The target is the IrrE N-terminal-like domain-containing protein.

Target sequence: MNTSSYKPRQITIGGQKYRIVYKKDLDDFGNLDVDKKIITIRENLNNKDRLDTLLHEAFHACLALSGLSYLIDDENKEEALVRAFDSLLLPVIKRELRKPYF

Starting antibody Fv, numbered sequentially along each chain: VH: QVQLVQSGAEVKKPGASVKVSCKASGYTFTDYFMHWVRQAPGQGLEWMGEIYPGTGTTNYNEKFNTRVTMTRDTSTSTVYMELSSLRSEDTAVYYCVLDGSESDYSYLRYWGQGTTVTVSS VL: DIQLTQSPSFLSASVGDRVTITCSASTSVDYLEWYQQKPGKAPKLLIYTVSNLQSGVPSRFSGSGSGTEFTLTISSLQPEDFATYYCHQESSNTATFGQGTKLEIK

Computed backbone of the complex, before any changes:
Amino acid sequence: MNTSSYKPRQITIGGQKYRIVYKKDLDDFGNLDVDKKIITIRENLNNKDRLDTLLHEAFHACLALSGLSYLIDDENKEEALVRAFDSLLLPVIKRELRKPYF
Amino acid sequence: QVQLVQSGAEVKKPGASVKVSCKASGYTFTDYFMHWVRQAPGQGLEWMGEIYPGTGTTNYNEKFNTRVTMTRDTSTSTVYMELSSLRSEDTAVYYCVLDGSESDYSYLRYWGQGTTVTVSS
Amino acid sequence: DIQLTQSPSFLSASVGDRVTITCSASTSVDYLEWYQQKPGKAPKLLIYTVSNLQSGVPSRFSGSGSGTEFTLTISSLQPEDFATYYCHQESSNTATFGQGTKLEIK
């Protein structure tokens, strides 16, 4: 069990407030309600999986806010795109943020 | 049309607990966060925490984290705030406050009437 | 976690005056609200998301700012504006209020 965890209550995406809620019996690690701007995350995730899930749902929010979700208009294609960001771009971002650019 | 009606005033001794209720009407109870804010006499506003009735998710101000419990009953559209191990400095008016609508981005839009809790020996 | 410091804590002014109240955050915040509270009453939302006027609030109220510095301005003070004003923020971790600014008649 992770005895120290960070469980954010909200995040700002494209100037919009997204509230974060946690649910014990969630089948997936997380989901996004685009209309209500609520990100649901499974309650018992460790810090790494919680962050990865949050960023995964945040990418869906980006696609919704930009109108790209409407143009894709296919849940499976959108998920494939978001998983490409998860597997290819996100590791690059995490690695580079450890470096003293700032 | 939104109404938040709180339970009545309480007088408690130090070390006791208090449970304040807030019955909501006029909106979809499970769709919006409910906050608790208190105000000691002559003092400012203090955010205590929040609950999302749809999932029961809670977030507490660190100051109260070991003493506060927020719950809800979706069948009666009621939220509860329980504060334990009361001290004299917990004497305050306690408000339930509805988070604003998603289209408004309002934060603390609708306030209950307040519940006075007095902690005295 | 995030501290909101209002300035001034106490302000005396006359009807018709232009009044400015500031709110300084200890770190950058995404959203900031302003509330008005009269004695014996619950607070009333004036400004949400830094600069947006809540429905039913007179246009003499305005909000501005970004990052760590925010202001509430009343362009021409009216008798009903004598009250205590609070800023409020929420972040990924916490929600907090400023300590309040009491605005009194001179």
């Amino acid at each position: 069990m992770n005895t120290s965890s960070y469980k954010p209550r909200q995040i700002t995406i494209g100037g919009q407030k997204y509230r974060i809620v946690y649910k014990k019996d969630l089948d997936d690690f997380g989901n996004l309600d685009v209309d209500k701007k609520i990100i649901t995350i499974r309650e018992n995730l460790n810090n790494k999986d919680r962050l990865d899930t949050l960023l995964h749902e945040a990418f869906h929010a980006c696609l919704a806010l930009s109108g790209l979700s409407y143009l894709i208009d296919d849940e499976n294609k959108e998920e494939a795109l978001v998983r490409a960001f998860d597997s290819l771009l996100l590791p690059v971002i995490k690695r580079e943020l450890r470096k003293p650019y700032f | 049309q939104v109404q938040l009606v709180q339970s009545g005033a309480e007088v408690k001794k130090p070390g006791a607990s208090v449970k304040v209720s807030c019955k909501a009407s006029g909106y979809t109870f499970t769709d919006y966060f409910m906050h608790w804010v208190r105000q000691a006499p002559g003092q400012g506003l203090e955010w205590m925490g929040e609950i999302y009735p749809g999932t029961g998710t809670t977030n507490y101000n660190e100051k109260f984290n070991t003493r506060v419990t927020m719950t809800r009953d979706t069948s009666t559209s009621t939220v509860y705030m329980e504060l334990s191990s009361l001290r004299s400095e917990d004497t305050a008016v306690y408000y339930c406050v509805l988070d604003g609508s998603e289209s408004d981005y309002s934060y603390l839009r609708y306030w209950g009437q307040g519940t006075t809790v007095t902690v005295s020996s | 976690d995030i501290q909101l410091t209002q300035s001034p804590s106490f302000l005396s002014a006359s009807v018709g005056d232009r009044v400015t109240i500031t709110c300084s955050a200890s770190t950058s915040v995404d959203y900031l609200e302003w509330y008005q509270q009269k004695p014996g009453k619950a607070p009333k939302l004036l400004i949400y998301t830094v600069s947006n006027l809540q429905s039913g609030v007179p246009s003499r109220f305005s909000g501005s700012g970004s990052g760590t510095e925010f202001t509430l301005t009343i362009s021409s003070l009216q008798p009903e504006d004598f009250a205590t004003y609070y800023c409020h923020q929420e972040s990924s971790n916490t929600a907090t209020f400023g300590q309040g600014t009491k605005l009194e008649i001179k």

All structures and binding outcomes here are computed predictions, not laboratory measurements.

## Mutant 1: CDR-H2, L1 and L3

Heavy Y52→F + light Y31→F + light E90→D is expected to be a stronger binder than the starting design and becomes the parent. Heavy F52 still rests against target V21 and I38, a nonpolar contact that needs no hydroxyl. Light F31 stays against target K17 but gives up hydrogen bonds to the backbone of G15 and K17. The shorter light D90 keeps the salt bridge to target R9, loses the one to K17, and hydrogen-bonds through its backbone to Q10 and K17.

Elsewhere, heavy W47 and N59 settle against target R9, and heavy T55 against target Y22. No single substitution can be credited, and all three carry forward.

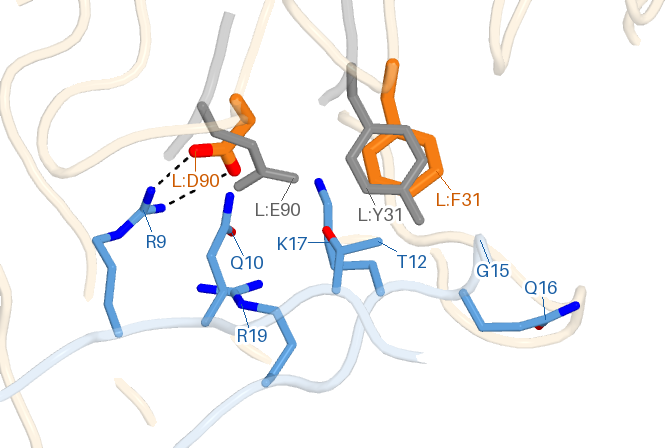
Light E90→D and Y31→F near target R9, Q10, G15 and K17, with old side chains gray, new ones orange and target residues blue. The close-ups each come from a single predicted structure, whose polar contacts are dashed; the description keeps to bonds found in a majority of the models.

## Mutant 2: CDR-H2 and H3

The calculation strongly disfavors heavy T55→K + D99→W + S106→W. In the parent, heavy T55 lies against target Y22 and K23, heavy D99 pairs with target R19, and heavy S106 grazes target K17 and R19. The mutant has no reliable modelled placement. The lost acid, added bulk and a lysine near target K23 are all plausible causes, but cannot be separated.

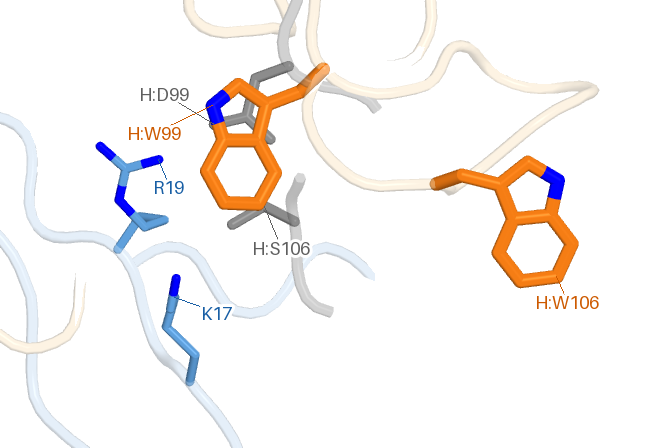
Heavy S106→W and D99→W, overlaid on the parent's pose beside target K17 and R19.

## Mutant 3: heavy 57

Heavy T57→G is expected to be a much stronger binder and becomes the parent. Threonine contacts target V21 and hydrogen-bonds to the backbone of Y22, whereas glycine hardly reaches either. The pose shifts, however, and new hydrogen bonds form: heavy T58 pairs backbone to backbone with target Y22, heavy N59 reaches the backbone of target I20, and the heavy T55 backbone engages target K23. Heavy F52 leaves target V21, and heavy T55 leaves target Y22.

Removing the side chain probably lets CDR-H2 fit along this target strand, which seems worth more than the threonine's own contacts.

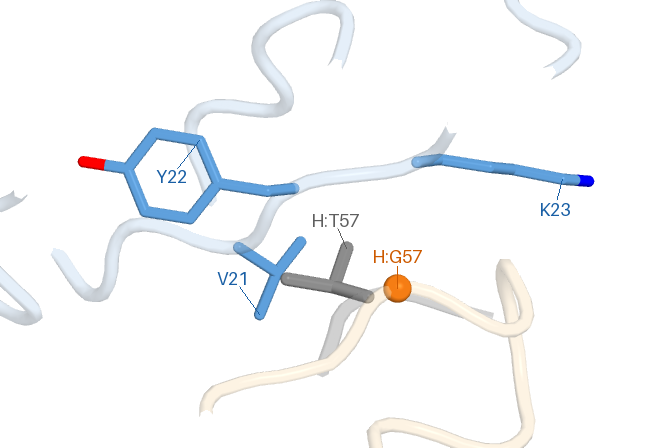
Heavy T57→G beside target V21, Y22 and K23, with the old binder overlaid on the new pose.

## Mutant 4: light 31

Light F31→Y leaves predicted binding about the same, so the parent keeps phenylalanine. Neither ring makes a lasting target contact in the current pose, which likely explains why restoring the hydroxyl adds nothing.

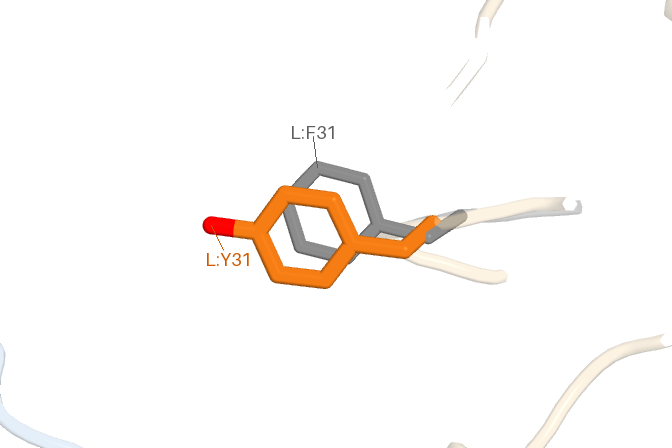
Light F31→Y, with no target residue near enough to draw.

## Mutant 5: heavy 99

Heavy D99→N is expected to be a much weaker binder. Aspartate forms a salt bridge with target R19, while asparagine holds no consistent contact. The two are nearly the same size, which points to the negative charge as the important feature of this CDR-H3 position.

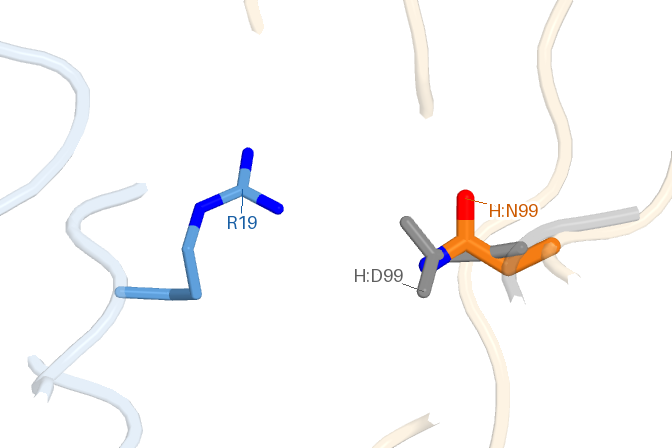
Heavy D99→N beside target R19.

## Mutant 6: heavy 50

Heavy E50→Q is heavily disfavored by the calculation. The parent's glutamate, in CDR-H2, bridges target R9 and R19, and with glutamine the binder cannot be placed with confidence. A neutral amide keeps the shape but presumably cannot offset the charge of these neighboring arginines.

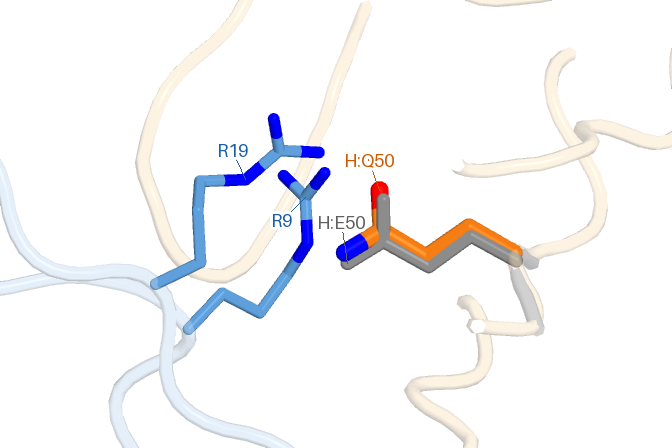
Heavy E50→Q, overlaid on the parent's pose beside target R9 and R19.

## Mutant 7: CDR-H2 and H3

With heavy N59→Q + D104→Y + Y105→E, a far weaker binder is expected. Heavy Q59 still lies against target R9 and Y22, but its hydrogen bonding moves from the backbone of target I20 to that of K7 and P8. Heavy Y104 leans on target K17, which the aspartate only skims, and heavy 105 remains marginal. Light N93 gains a hydrogen bond to the target R9 backbone.

Losing the link to target I20 might contribute, but the contacts do not clearly explain so large a drop or single out a substitution.

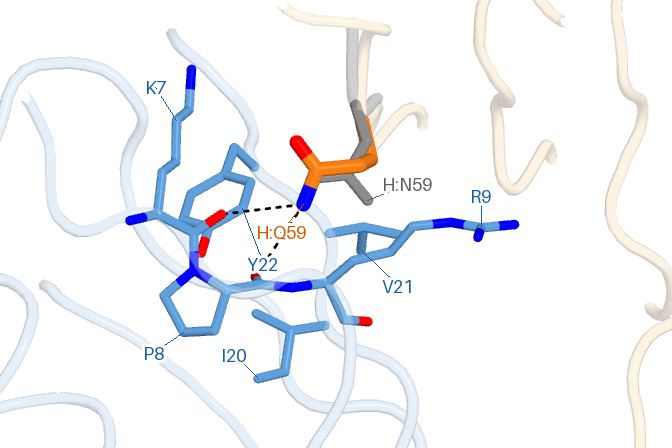
Heavy N59→Q among target K7, P8, R9, I20 and Y22.

## Mutant 8: heavy 104

The calculation is essentially indifferent to heavy D104→E, and the parent stands. Aspartate only brushes target G15, Q16 and K17, while the longer glutamate forms a salt bridge with target K37. Light N93 also gains a hydrogen bond to the target R9 backbone. An ion pair at the edge of an interface may do little more than repay the cost of displacing water.

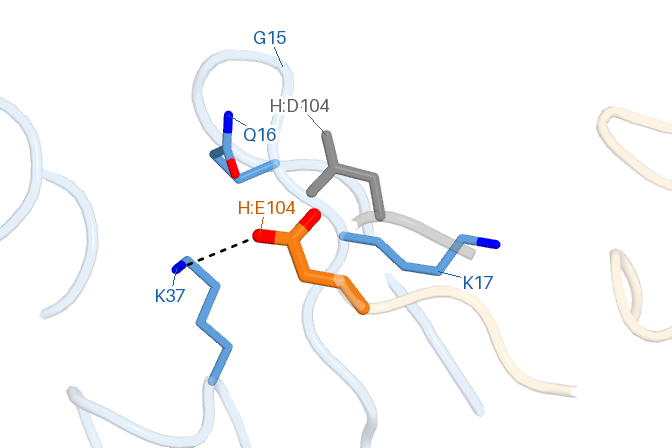
Heavy D104→E with target G15, Q16, K17 and K37.

## Mutant 9: heavy 50

A much weaker binder is expected from heavy E50→R. The acid that pairs with target R9 and R19 becomes a long, positive side chain, and no dependable pose emerges. Repulsion and crowding may compound the loss of the salt bridges.

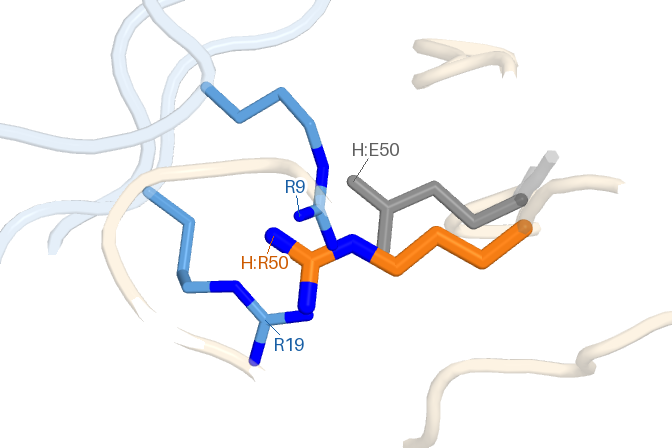
Heavy E50→R, overlaid on the parent's pose beside target R9 and R19.

## Mutant 10: heavy 31

Heavy D31→N is strongly disfavored by the calculation. This CDR-H1 residue still reaches target K36, but a hydrogen bond replaces the salt bridge. Polar contact alone appears to be a poor substitute for a charge opposite this lysine.

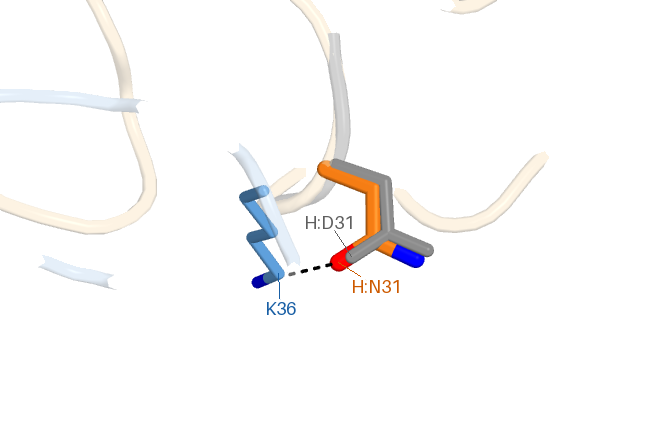
Heavy D31→N beside target K36.

## Mutant 11: light 90

Light D90→S is expected to bind about as well as the parent and is not kept. Serine trades the salt bridge to target R9 for side-chain and backbone hydrogen bonds, and retains the backbone bond to target Q10. Nearby, light N93 gains contact with target P8 and hydrogen bonds with R9. These gains may compensate for the missing charge.

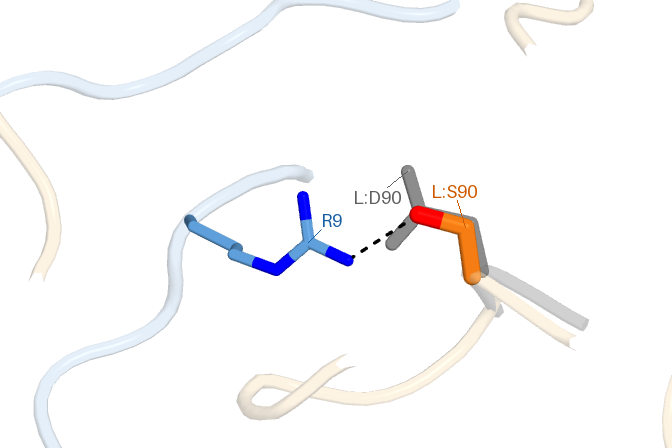
Light D90→S beside target R9.

## Mutant 12: heavy 59

Heavy N59→F is neither favored nor disfavored by the calculation, so asparagine stays. The ring cannot hydrogen-bond to the target I20 backbone, but it covers target K7 and P8 as well as R9 and Y22. Light N93 gains contacts with target P8 and R9, while light D90 loses its bond to target Q10. Broader packing seems to balance the lost hydrogen bonds, so the link to target I20 looks replaceable.

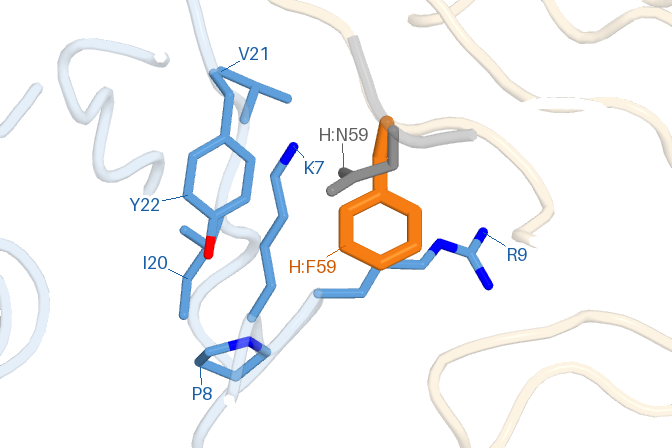
Heavy N59→F among target K7, P8, R9, I20 and Y22.

## Mutant 13: heavy 99

Heavy D99→S is expected to bind far more weakly. The salt bridge to target R19 disappears, and serine finds no stable partner. As with asparagine, a neutral polar group apparently cannot stand in for the acid.

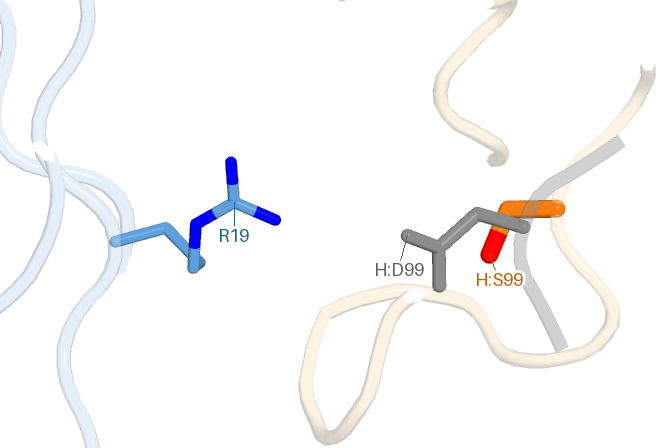
Heavy D99→S beside target R19.

## Mutant 14: light 93

Light N93→M makes little difference to predicted binding and is not carried forward. Asparagine sits at the fringe of target Y6 through R9, while methionine lies against target K7. Contact with a flexible loop lysine probably buries too little surface to matter.

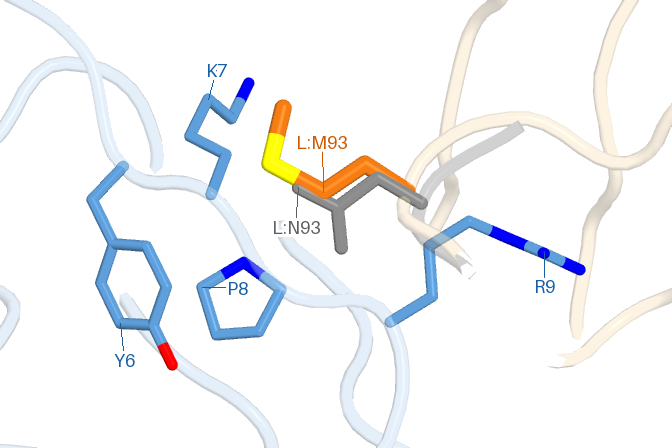
Light N93→M near target Y6, K7, P8 and R9.

## Mutant 15: heavy 50

The calculation sharply disfavors heavy E50→K. Lysine cannot reproduce the salt bridges to target R9 and R19, and the binder's placement becomes uncertain. Since glutamine fares badly as well as both bases, the likeliest shared cause is loss of the negative charge.

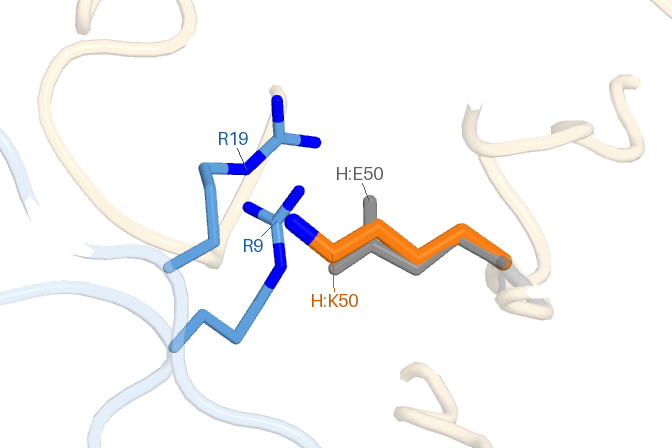
Heavy E50→K, overlaid on the parent's pose beside target R9 and R19.

## Mutant 16: heavy 57

Heavy G57→L is expected to be a far weaker binder. Leucine presses against target V21 and K23, which glycine scarcely contacts, but the pose shifts. The backbone hydrogen bonds from heavy T55 to target K23 and from heavy T58 to target Y22 are lost, as is the packing of heavy N59 against that tyrosine. Like threonine, leucine seems to hold the loop away from its better fit along the strand.

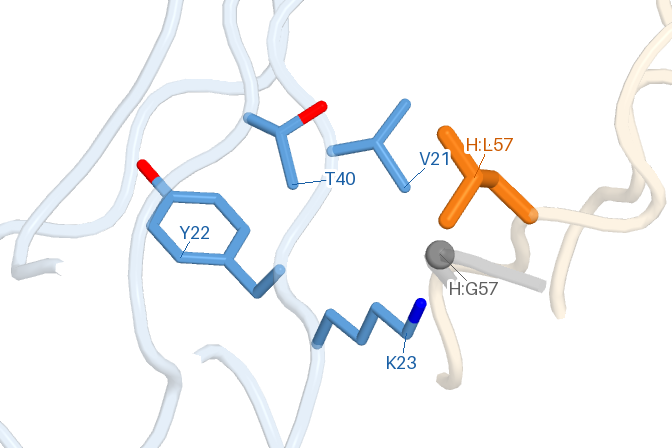
Heavy G57→L near target V21, Y22, K23 and T40.

## Mutant 17: heavy 55

Heavy T55→V is favored by the calculation and is kept. Both residues hydrogen-bond to target K23 through their backbone, so the contacts do not explain the gain. Exchanging a hydroxyl for a methyl may make this position easier to bury near target V21 and T40.

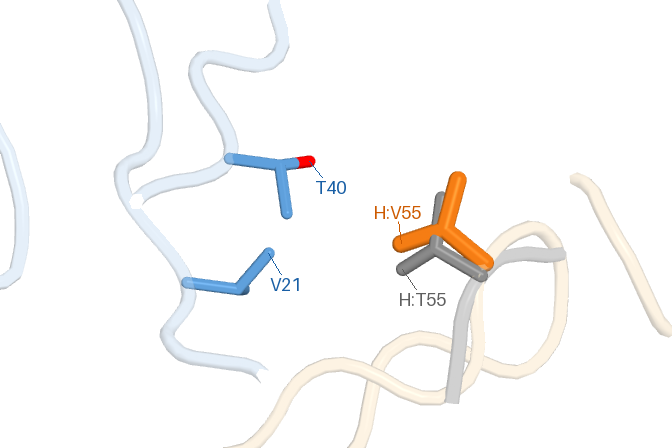
Heavy T55→V near target V21 and T40.

## The resulting design

Mutant 17 is the best overall and is expected to be a much stronger binder than the starting design. It carries heavy Y52→F + T55→V + T57→G and light Y31→F + E90→D.

Final sequence: VH: QVQLVQSGAEVKKPGASVKVSCKASGYTFTDYFMHWVRQAPGQGLEWMGEIFPGVGGTNYNEKFNTRVTMTRDTSTSTVYMELSSLRSEDTAVYYCVLDGSESDYSYLRYWGQGTTVTVSS VL: DIQLTQSPSFLSASVGDRVTITCSASTSVDFLEWYQQKPGKAPKLLIYTVSNLQSGVPSRFSGSGSGTEFTLTISSLQPEDFATYYCHQDSSNTATFGQGTKLEIK

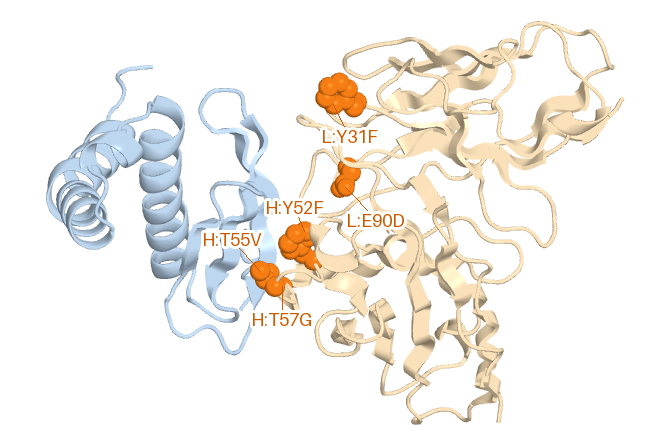
The final complex, with the target pale blue, the binder pale orange and side chains that differ from the start as orange spheres.

## What the predictions favor

The predictions favor acids facing the target's basic residues: heavy E50 opposite target R9 and R19, heavy D99 opposite target R19, and heavy D31 opposite target K36. Charge appears less important at light 90, where serine does about as well as aspartate.

They also favor glycine at heavy 57, which seems to let heavy V55, T58 and N59 hydrogen-bond along the target strand from I20 to K23. Valine is preferred to threonine at heavy 55, while heavy 59 accepts asparagine or phenylalanine. Aromatic residues supply further modelled packing, though none of these is tested alone: heavy F33 on target R19, V21 and I38, heavy F52 on target K36 and I38, and heavy W47 on target R9.

Extra contacts at heavy 104 or light 93 bring no predicted benefit. Above all, the calculations argue against removing the acids at heavy 31, 50 and 99, or filling the space at heavy 57 at the expense of the loop's backbone hydrogen bonds.